The binder covers a largely nonpolar surface on its target, a DNA primase/nucleoside triphosphatase C-terminal domain-containing protein from Micrococcaceae. Two helical stretches form most of this surface, with strand residues and the loop at the C-terminal end making up the rest. The target sequence used here may be a single domain of the full protein.

Target sequence: MAASPTAPAHIDRFLAEATIEGMDDATSLGKDQLYGLYISWCLLHDAAPRPVSGFWAALKSHRISPGRTGLRMAGPAATDYILATYPVLN

Starting design, a minibinder of 91 residues: SSREEEAIRRIREILERYLGEELAEAAMDAFFDIGPPRLTEGKALDLIDVLEKRLRALKKQEEAMGFMTESMKQFTELIKELLEVLREFLQ

The predicted pose of the binder on its target:
């Protein structure tokens, strides 16, 4: 069987491709939004997402906490997240 | 260029029709980064790649489930309309 990429490389790529450091708390992603963005990123890359606890454990080493992520969404994963998360029907 | 401007206008109109004005503006910011939207050939190819990946994922999801929800159908149609604009831009 093919080995999966290591967890640090997977999370590093997500952060680099889908997030930008935010300037203030008002534009900062909440914890559920950031995980949802991660799920979109994984879908676009055919990657198996880590469970929530493993995701946040990995992010802790990047100085990112669920209470204050300090991140904004960016890139194709943000596009997908917005399209997939907001209701299309009225 | 006028081709670029027309493509960007069409993309915004499609997003507004499916999402409404507020969510369409958020989607535009995600598509084109903050600032005046710019659509280069490189950007169009990048967006096509992502949209095609999502469309394939939706098709795989339909195959696994045996049906499509109404939301999945609308999402599929939105993606197809965006792809049409981007592909025409590259012609």
């Amino acid at each position: 069987m093919a080995a999966s990429p290591t967890a640090p490389a997977h999370i590093d790529r997500f952060l680099a491709e889908a997030t930008i450091e935010g300037m203030d708390d008002a534009t900062s992603l909440g914890k559920d939004q950031l995980y949802g963005l991660y799920i979109s990123w994984c879908l676009l890359h055919d990657a198996a997402p880590r469970p929530v606890s493993g995701f946040w454990a990995a992010l802790k080493s990047h100085r990112i906490s669920p209470g204050r992520t300090g991140l904004r969404m960016a890139g194709p994963a943000a596009t997908d997240y917005i399209l997939a998360t907001y209701p299309v029907l009225n | 260029s006028s081709r670029e401007e027309e493509a960007i206008r069409r993309i915004r109109e499609i997003l507004e029709r499916y999402l409404g004005e507020e969510l369409a503006e958020a989607a535009m910011d995600a598509f084109f980064d903050i600032g005046p939207p710019r659509l280069t050939e490189g950007k169009a190819l990048d967006l096509i790649d992502v949209l095609e990946k999502r469309l394939r994922a939706l098709k795989k999801q339909e195959e696994a489930m045996g049906f499509m929800t109404e939301s999945m159908k609308q999402f599929t149609e939105l993606i197809k309309e965006l792809l049409e604009v981007l592909r025409e831009f590259l012609q």

All structures and effects on binding are computed estimates, and none has been tested by experiment.

In the starting model, binder helix 2 lies against target Ala78, Thr79 and Ile82. Helix 3 meets target Leu43, Leu44, Pro76 and Asp80, and helix 4 covers target Leu83 and Ala84. Each trial makes one or more substitutions in the running best, initially the starting design, and is compared with it.

## Trial 1: R54M+A57Y

If R54M+A57Y is made, binding is predicted to be far poorer. In binder helix 3, Arg54 forms a salt bridge with target Asp80, and both Arg54 and Ala57 rest against target Leu43. The variant cannot be placed reliably on the target, so its contacts are unknown. Methionine cannot replace the charge pair, and tyrosine may be too bulky for the alanine's space, but the trial does not separate these effects. Neither substitution is kept.

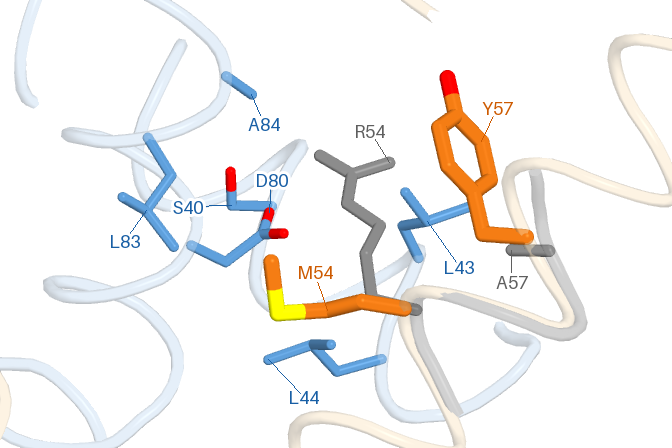
R54M+A57Y overlaid on the earlier pose, with old side chains in gray, new ones in orange, and target residues including Leu43 and Asp80 in blue. Each close-up shows one of several predicted models, with close polar atoms joined by dashes; the text goes by what most predictions agree on, which may be fewer bonds.

## Trial 2: K53E

For K53E, the prediction is greatly weakened binding relative to the running best. Binder Lys53, also in helix 3, lies against target Leu44, and the glutamate variant has no dependable binding pose. Glutamate shortens the nonpolar part of the side chain and reverses its charge, either of which could matter. Lys53 stays.

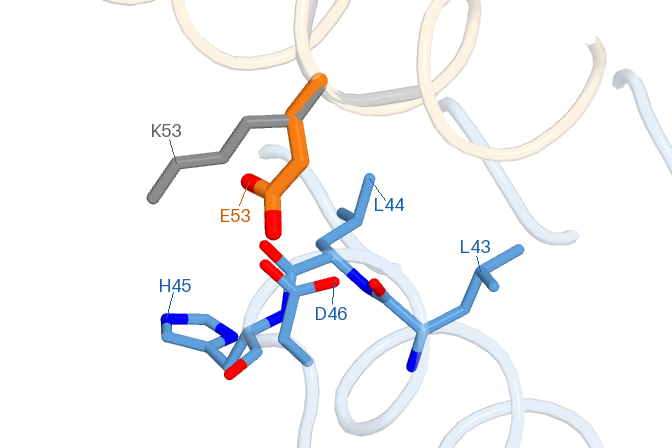
K53E overlaid on the earlier pose, beside target Leu43, Leu44, His45 and Asp46.

## Trial 3: Y18W

Y18W is predicted to be neutral for binding. Neither tyrosine nor tryptophan at this helix 1 position holds a consistent contact with the target, which may be why the larger ring makes little difference. Binder Ala57 loses its contact with target Leu43 at no evident cost. The running best is unchanged.

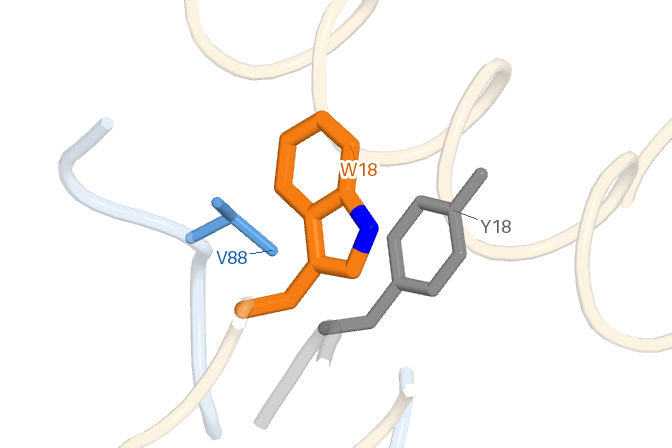
Y18W with target Val88.

## Trial 4: K53Y

The K53Y change seems to hurt predicted binding badly. Tyrosine might in principle cover target Leu44 as the lysine does, but the model finds no convincing arrangement of the complex. Since an acid and an aromatic ring both fare poorly, the position probably needs lysine's slender, flexible chain, its positive charge, or both. The substitution is dropped.

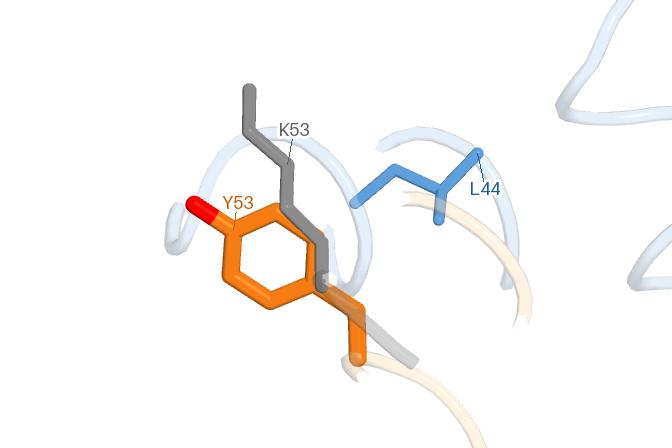
K53Y with target Leu44.

## Trial 5: F31E

The F31E variant's modeled grip on the target is far looser than before. Binder Phe31 in helix 2 sits against target Thr79, and with glutamate there the binder's placement becomes uncertain. The likely cost is exchanging a broad nonpolar surface for a charge that is hard to bury. Phe31 is retained.

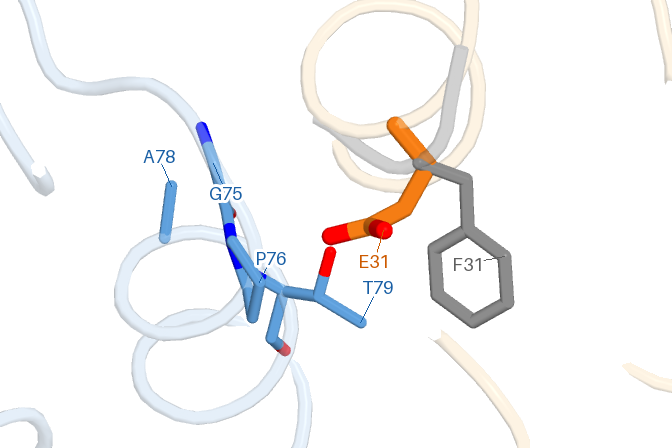
F31E overlaid on the earlier pose, near target Gly75, Pro76, Ala78 and Thr79.

## Trial 6: Y18R

In a word, the prediction for Y18R is neutral. Binder Tyr18 has no stable partner on the target in this design, and arginine only grazes target Tyr86. So light a touch apparently adds little, and the starting design remains the running best.

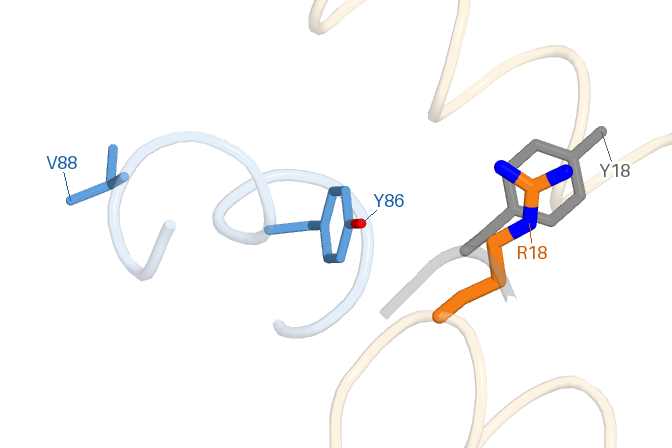
Y18R with target Tyr86 and Val88.

## Trial 7: Q74Y

If Q74Y is made, binding is expected to be comparable. Binder Gln74 in helix 4 just reaches target Leu89, whereas tyrosine settles against both Val88 and Leu89. A ring suits these nonpolar side chains, yet the added contact brings no clear benefit, for reasons the contacts do not reveal. Gln74 stays.

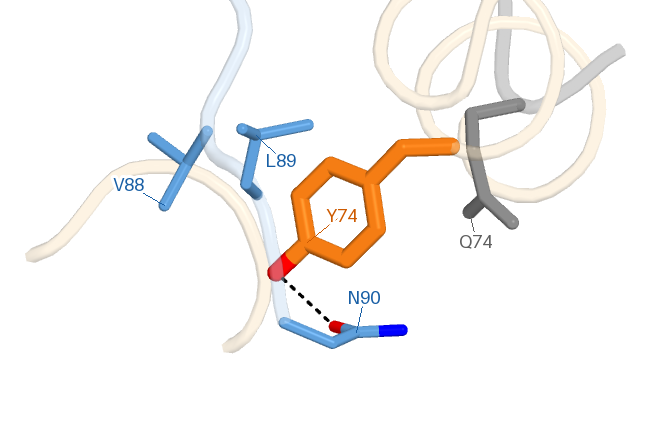
Q74Y with target Val88, Leu89 and Asn90.

## Trial 8: S71E

For S71E, the computed result is improved binding relative to the running best. Neither serine nor glutamate at this helix 4 position makes a lasting target contact, so the interface does not explain the gain. Glutamate favors helices more than serine does and may steady the binder itself. S71E is carried forward.

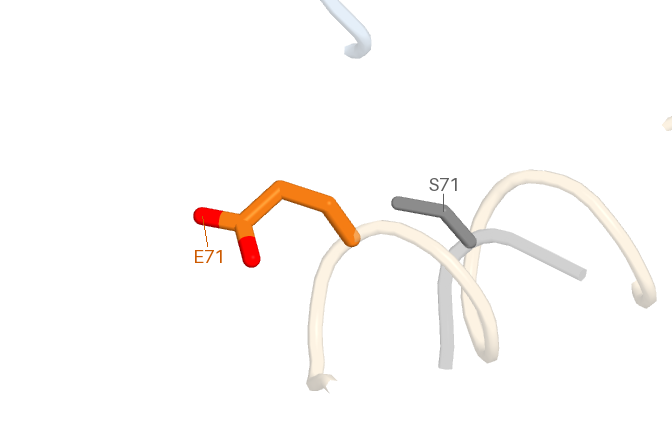
S71E, with no target residue close enough to be drawn.

## Trial 9: A26E+I34Y

A26E+I34Y is predicted to be strongly favorable for binding. Binder Ala26 in helix 2 only brushes target Ile82 and Tyr86, while the longer glutamate makes a hydrogen bond to Tyr86. In the binder loop after that helix, Ile34 scarcely reaches target Arg72. Tyrosine lies against the target's strand residues Ile20 and Arg72 and hydrogen bonds to the backbone of Met73, combining a flat packing surface with a polar anchor.

Binder Ala30 gives up its packing against target Ala78 and its backbone hydrogen bond to target Thr79. The new interactions appear to outweigh these losses, although neither substitution can be credited alone. Both join S71E in the running best.

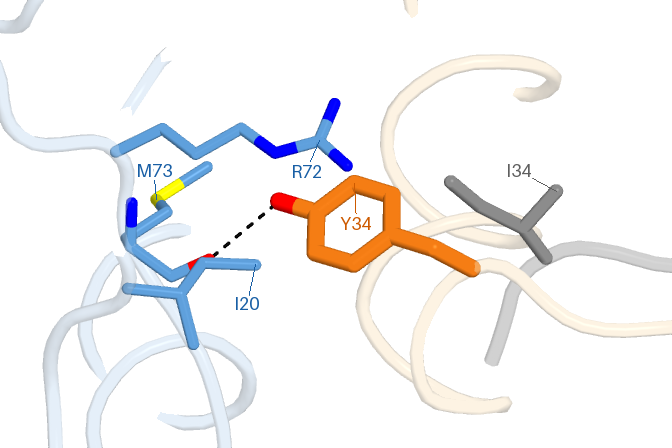
I34Y with target Ile20, Arg72 and Met73.

## Trial 10: I79Y

The I79Y change seems to hurt in the model. Binder Ile79 in helix 4 is at the limit of contact with target Leu83, and tyrosine both presses against that residue and hydrogen bonds to its backbone. Binder Leu19 also gains packing with target Tyr86, as does binder Arg54 with target Asp80 and Leu83.

However, binder Val50 and Lys53 both come away from target Leu44, and binder Phe75 leaves target Leu83. The larger ring may shift the binder, trading established contacts for less useful ones. Ile79 is kept.

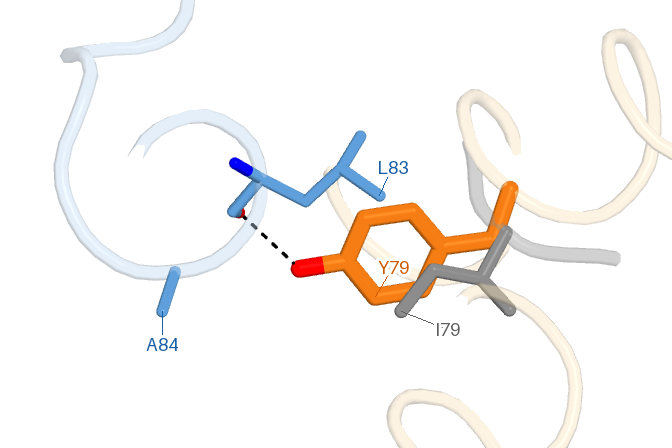
I79Y with target Leu83 and Ala84.

## Trial 11: L78I

The L78I variant's predicted grip is looser than before. Binder Leu78 in helix 4 rests on target Leu83, a contact that isoleucine does not maintain. The two are the same size, but isoleucine branches closer to the backbone, so shape is the probable issue.

The losses extend to the target's terminal loop: binder Tyr18 loses its backbone hydrogen bond with target Leu89, binder Leu23 its packing with target Pro87, and binder Glu26 its hydrogen bond to target Tyr86. Leu78 stays.

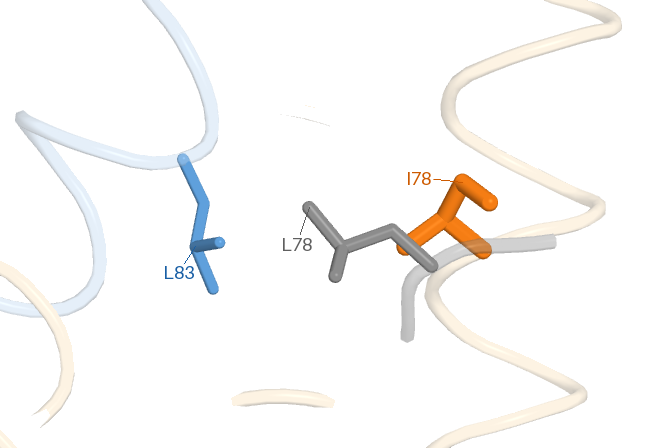
L78I with target Leu83.

## Trial 12: E71V

Summed up in a word, predicted binding with E71V is worse. In the running best, binder Glu71 lightly touches target Val88. Valine makes a nonpolar contact with target Pro87, and binder Tyr34 adds packing with target Met73, but binder Leu78 parts from target Leu83. Valine, like serine, favors helices less than glutamate, so both trials at this position fit the idea that Glu71 supports helix 4. It is retained.

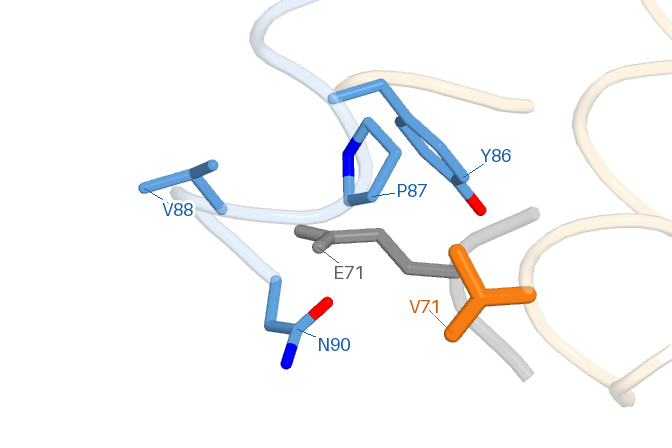
E71V with target Tyr86, Pro87, Val88 and Asn90.

## Trial 13: Y18Q

If Y18Q is made, binding is expected to be poorer. Binder Tyr18 now shares a backbone-to-backbone hydrogen bond with target Leu89. Glutamine preserves that bond and adds contact with target Val88, so the contacts do not account for the decline. The neutral tryptophan and arginine variants could point to a preference for larger side chains, though both were made in the starting design. Tyr18 stays.

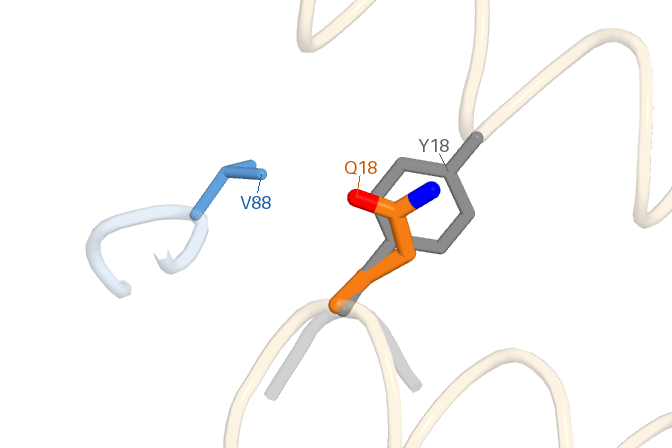
Y18Q with target Val88.

## Trial 14: L19A

For L19A, the model indicates much weaker binding than the running best. Binder Leu19 in helix 1 skims target Ile82, Tyr86, Pro87 and Leu89, and alanine keeps only faint contact with the last two. Binder Glu26 loses its hydrogen bond to target Tyr86 and binder Val50 its packing with target Thr79, while binder Ala57 gains contact with target Leu43. Despite its light contacts, leucine probably fills space that supports this part of the interface. The substitution is dropped.

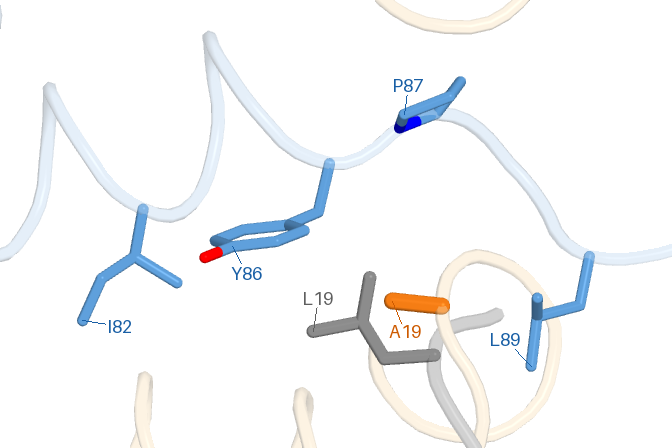
L19A with target Ile82, Tyr86, Pro87 and Leu89.

## Trial 15: L19F

L19F is computed to be favorable for binding. Where leucine makes only glancing contacts, phenylalanine fits against target Ile82, Tyr86, Pro87 and Val88. Aromatic rings pair well with proline and tyrosine, and the progression from alanine through leucine to phenylalanine suggests a nonpolar hollow that rewards being filled. L19F is carried forward.

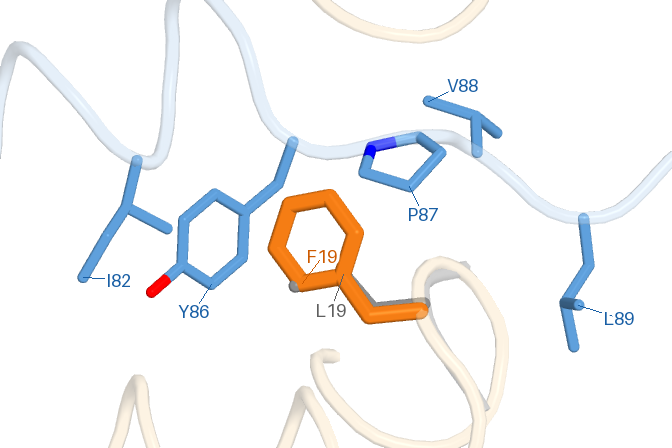
L19F with target Ile82, Tyr86, Pro87, Val88 and Leu89.

## Trial 16: Y18F

The Y18F change seems to do almost nothing to predicted binding. With Phe19 beside it, binder Tyr18 leans on target Val88 and keeps its backbone hydrogen bond with target Leu89. Phenylalanine preserves the bond but loses the packing, which suggests that neither this packing nor the tyrosine hydroxyl contributes much. Tyr18 is kept.

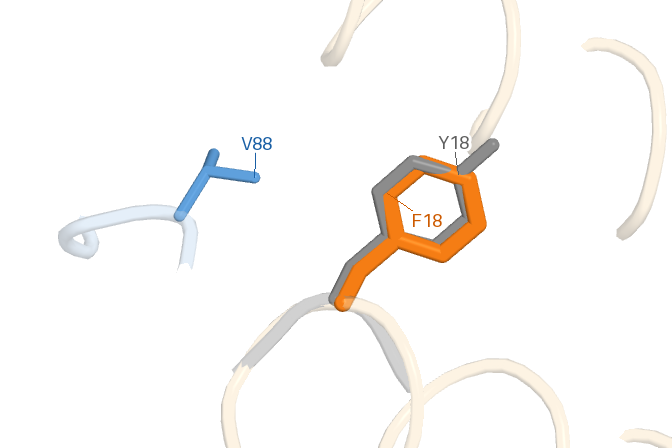
Y18F with target Val88.

## The resulting design and what the target favors

The best design in the series is L19F+A26E+I34Y+S71E. It is predicted to bind far better than the starting design, and its interface is modeled with confidence.

Final sequence: SSREEEAIRRIREILERYFGEELAEEAMDAFFDYGPPRLTEGKALDLIDVLEKRLRALKKQEEAMGFMTEEMKQFTELIKELLEVLREFLQ

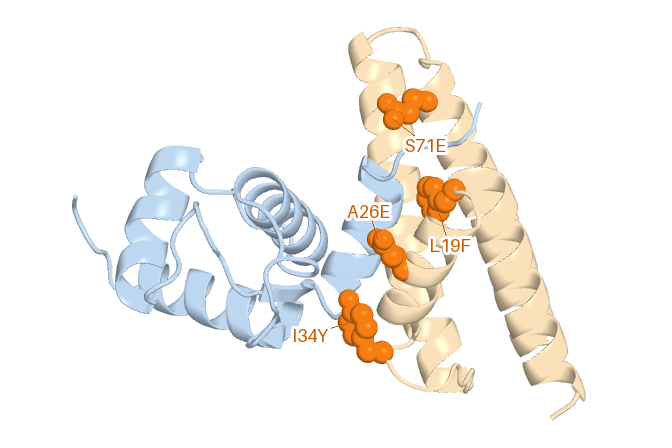
The whole final complex, with the target in pale blue, the binder in pale orange, and the side chains of L19F+A26E+I34Y+S71E as orange spheres.

The predictions favor a nonpolar center over the target helix that carries Thr79, Ile82, Leu83 and Ala84. Binder Ala27, Phe31, Val50, Leu51, Phe75 and Leu78 provide it. Alongside, they favor keeping two long basic side chains: binder Lys53, which in the final model packs against target Leu44 and hydrogen bonds to its backbone, and binder Arg54, which pairs with target Asp80. The case for Arg54 rests on its contacts and a double substitution.

At the target's terminal loop, the models prefer phenylalanine at binder position 19, flanked by Leu23 and by the backbone hydrogen bond from position 18, where tyrosine and phenylalanine serve about equally. Binder Glu26 and Tyr34 are favored as a pair, reaching target Tyr86 and the strand residues respectively. Glutamate is preferred at binder position 71, perhaps for the sake of the helix.

On the binder, the predictions argue against an acid at position 31 or 53, tyrosine at 53 or 79, alanine at 19, glutamine at 18, and the beta-branched valine at 71 or isoleucine at 78. They also caution against judging a substitution by its own new contacts, especially when existing packing against target Leu44 or Leu83 is lost in exchange.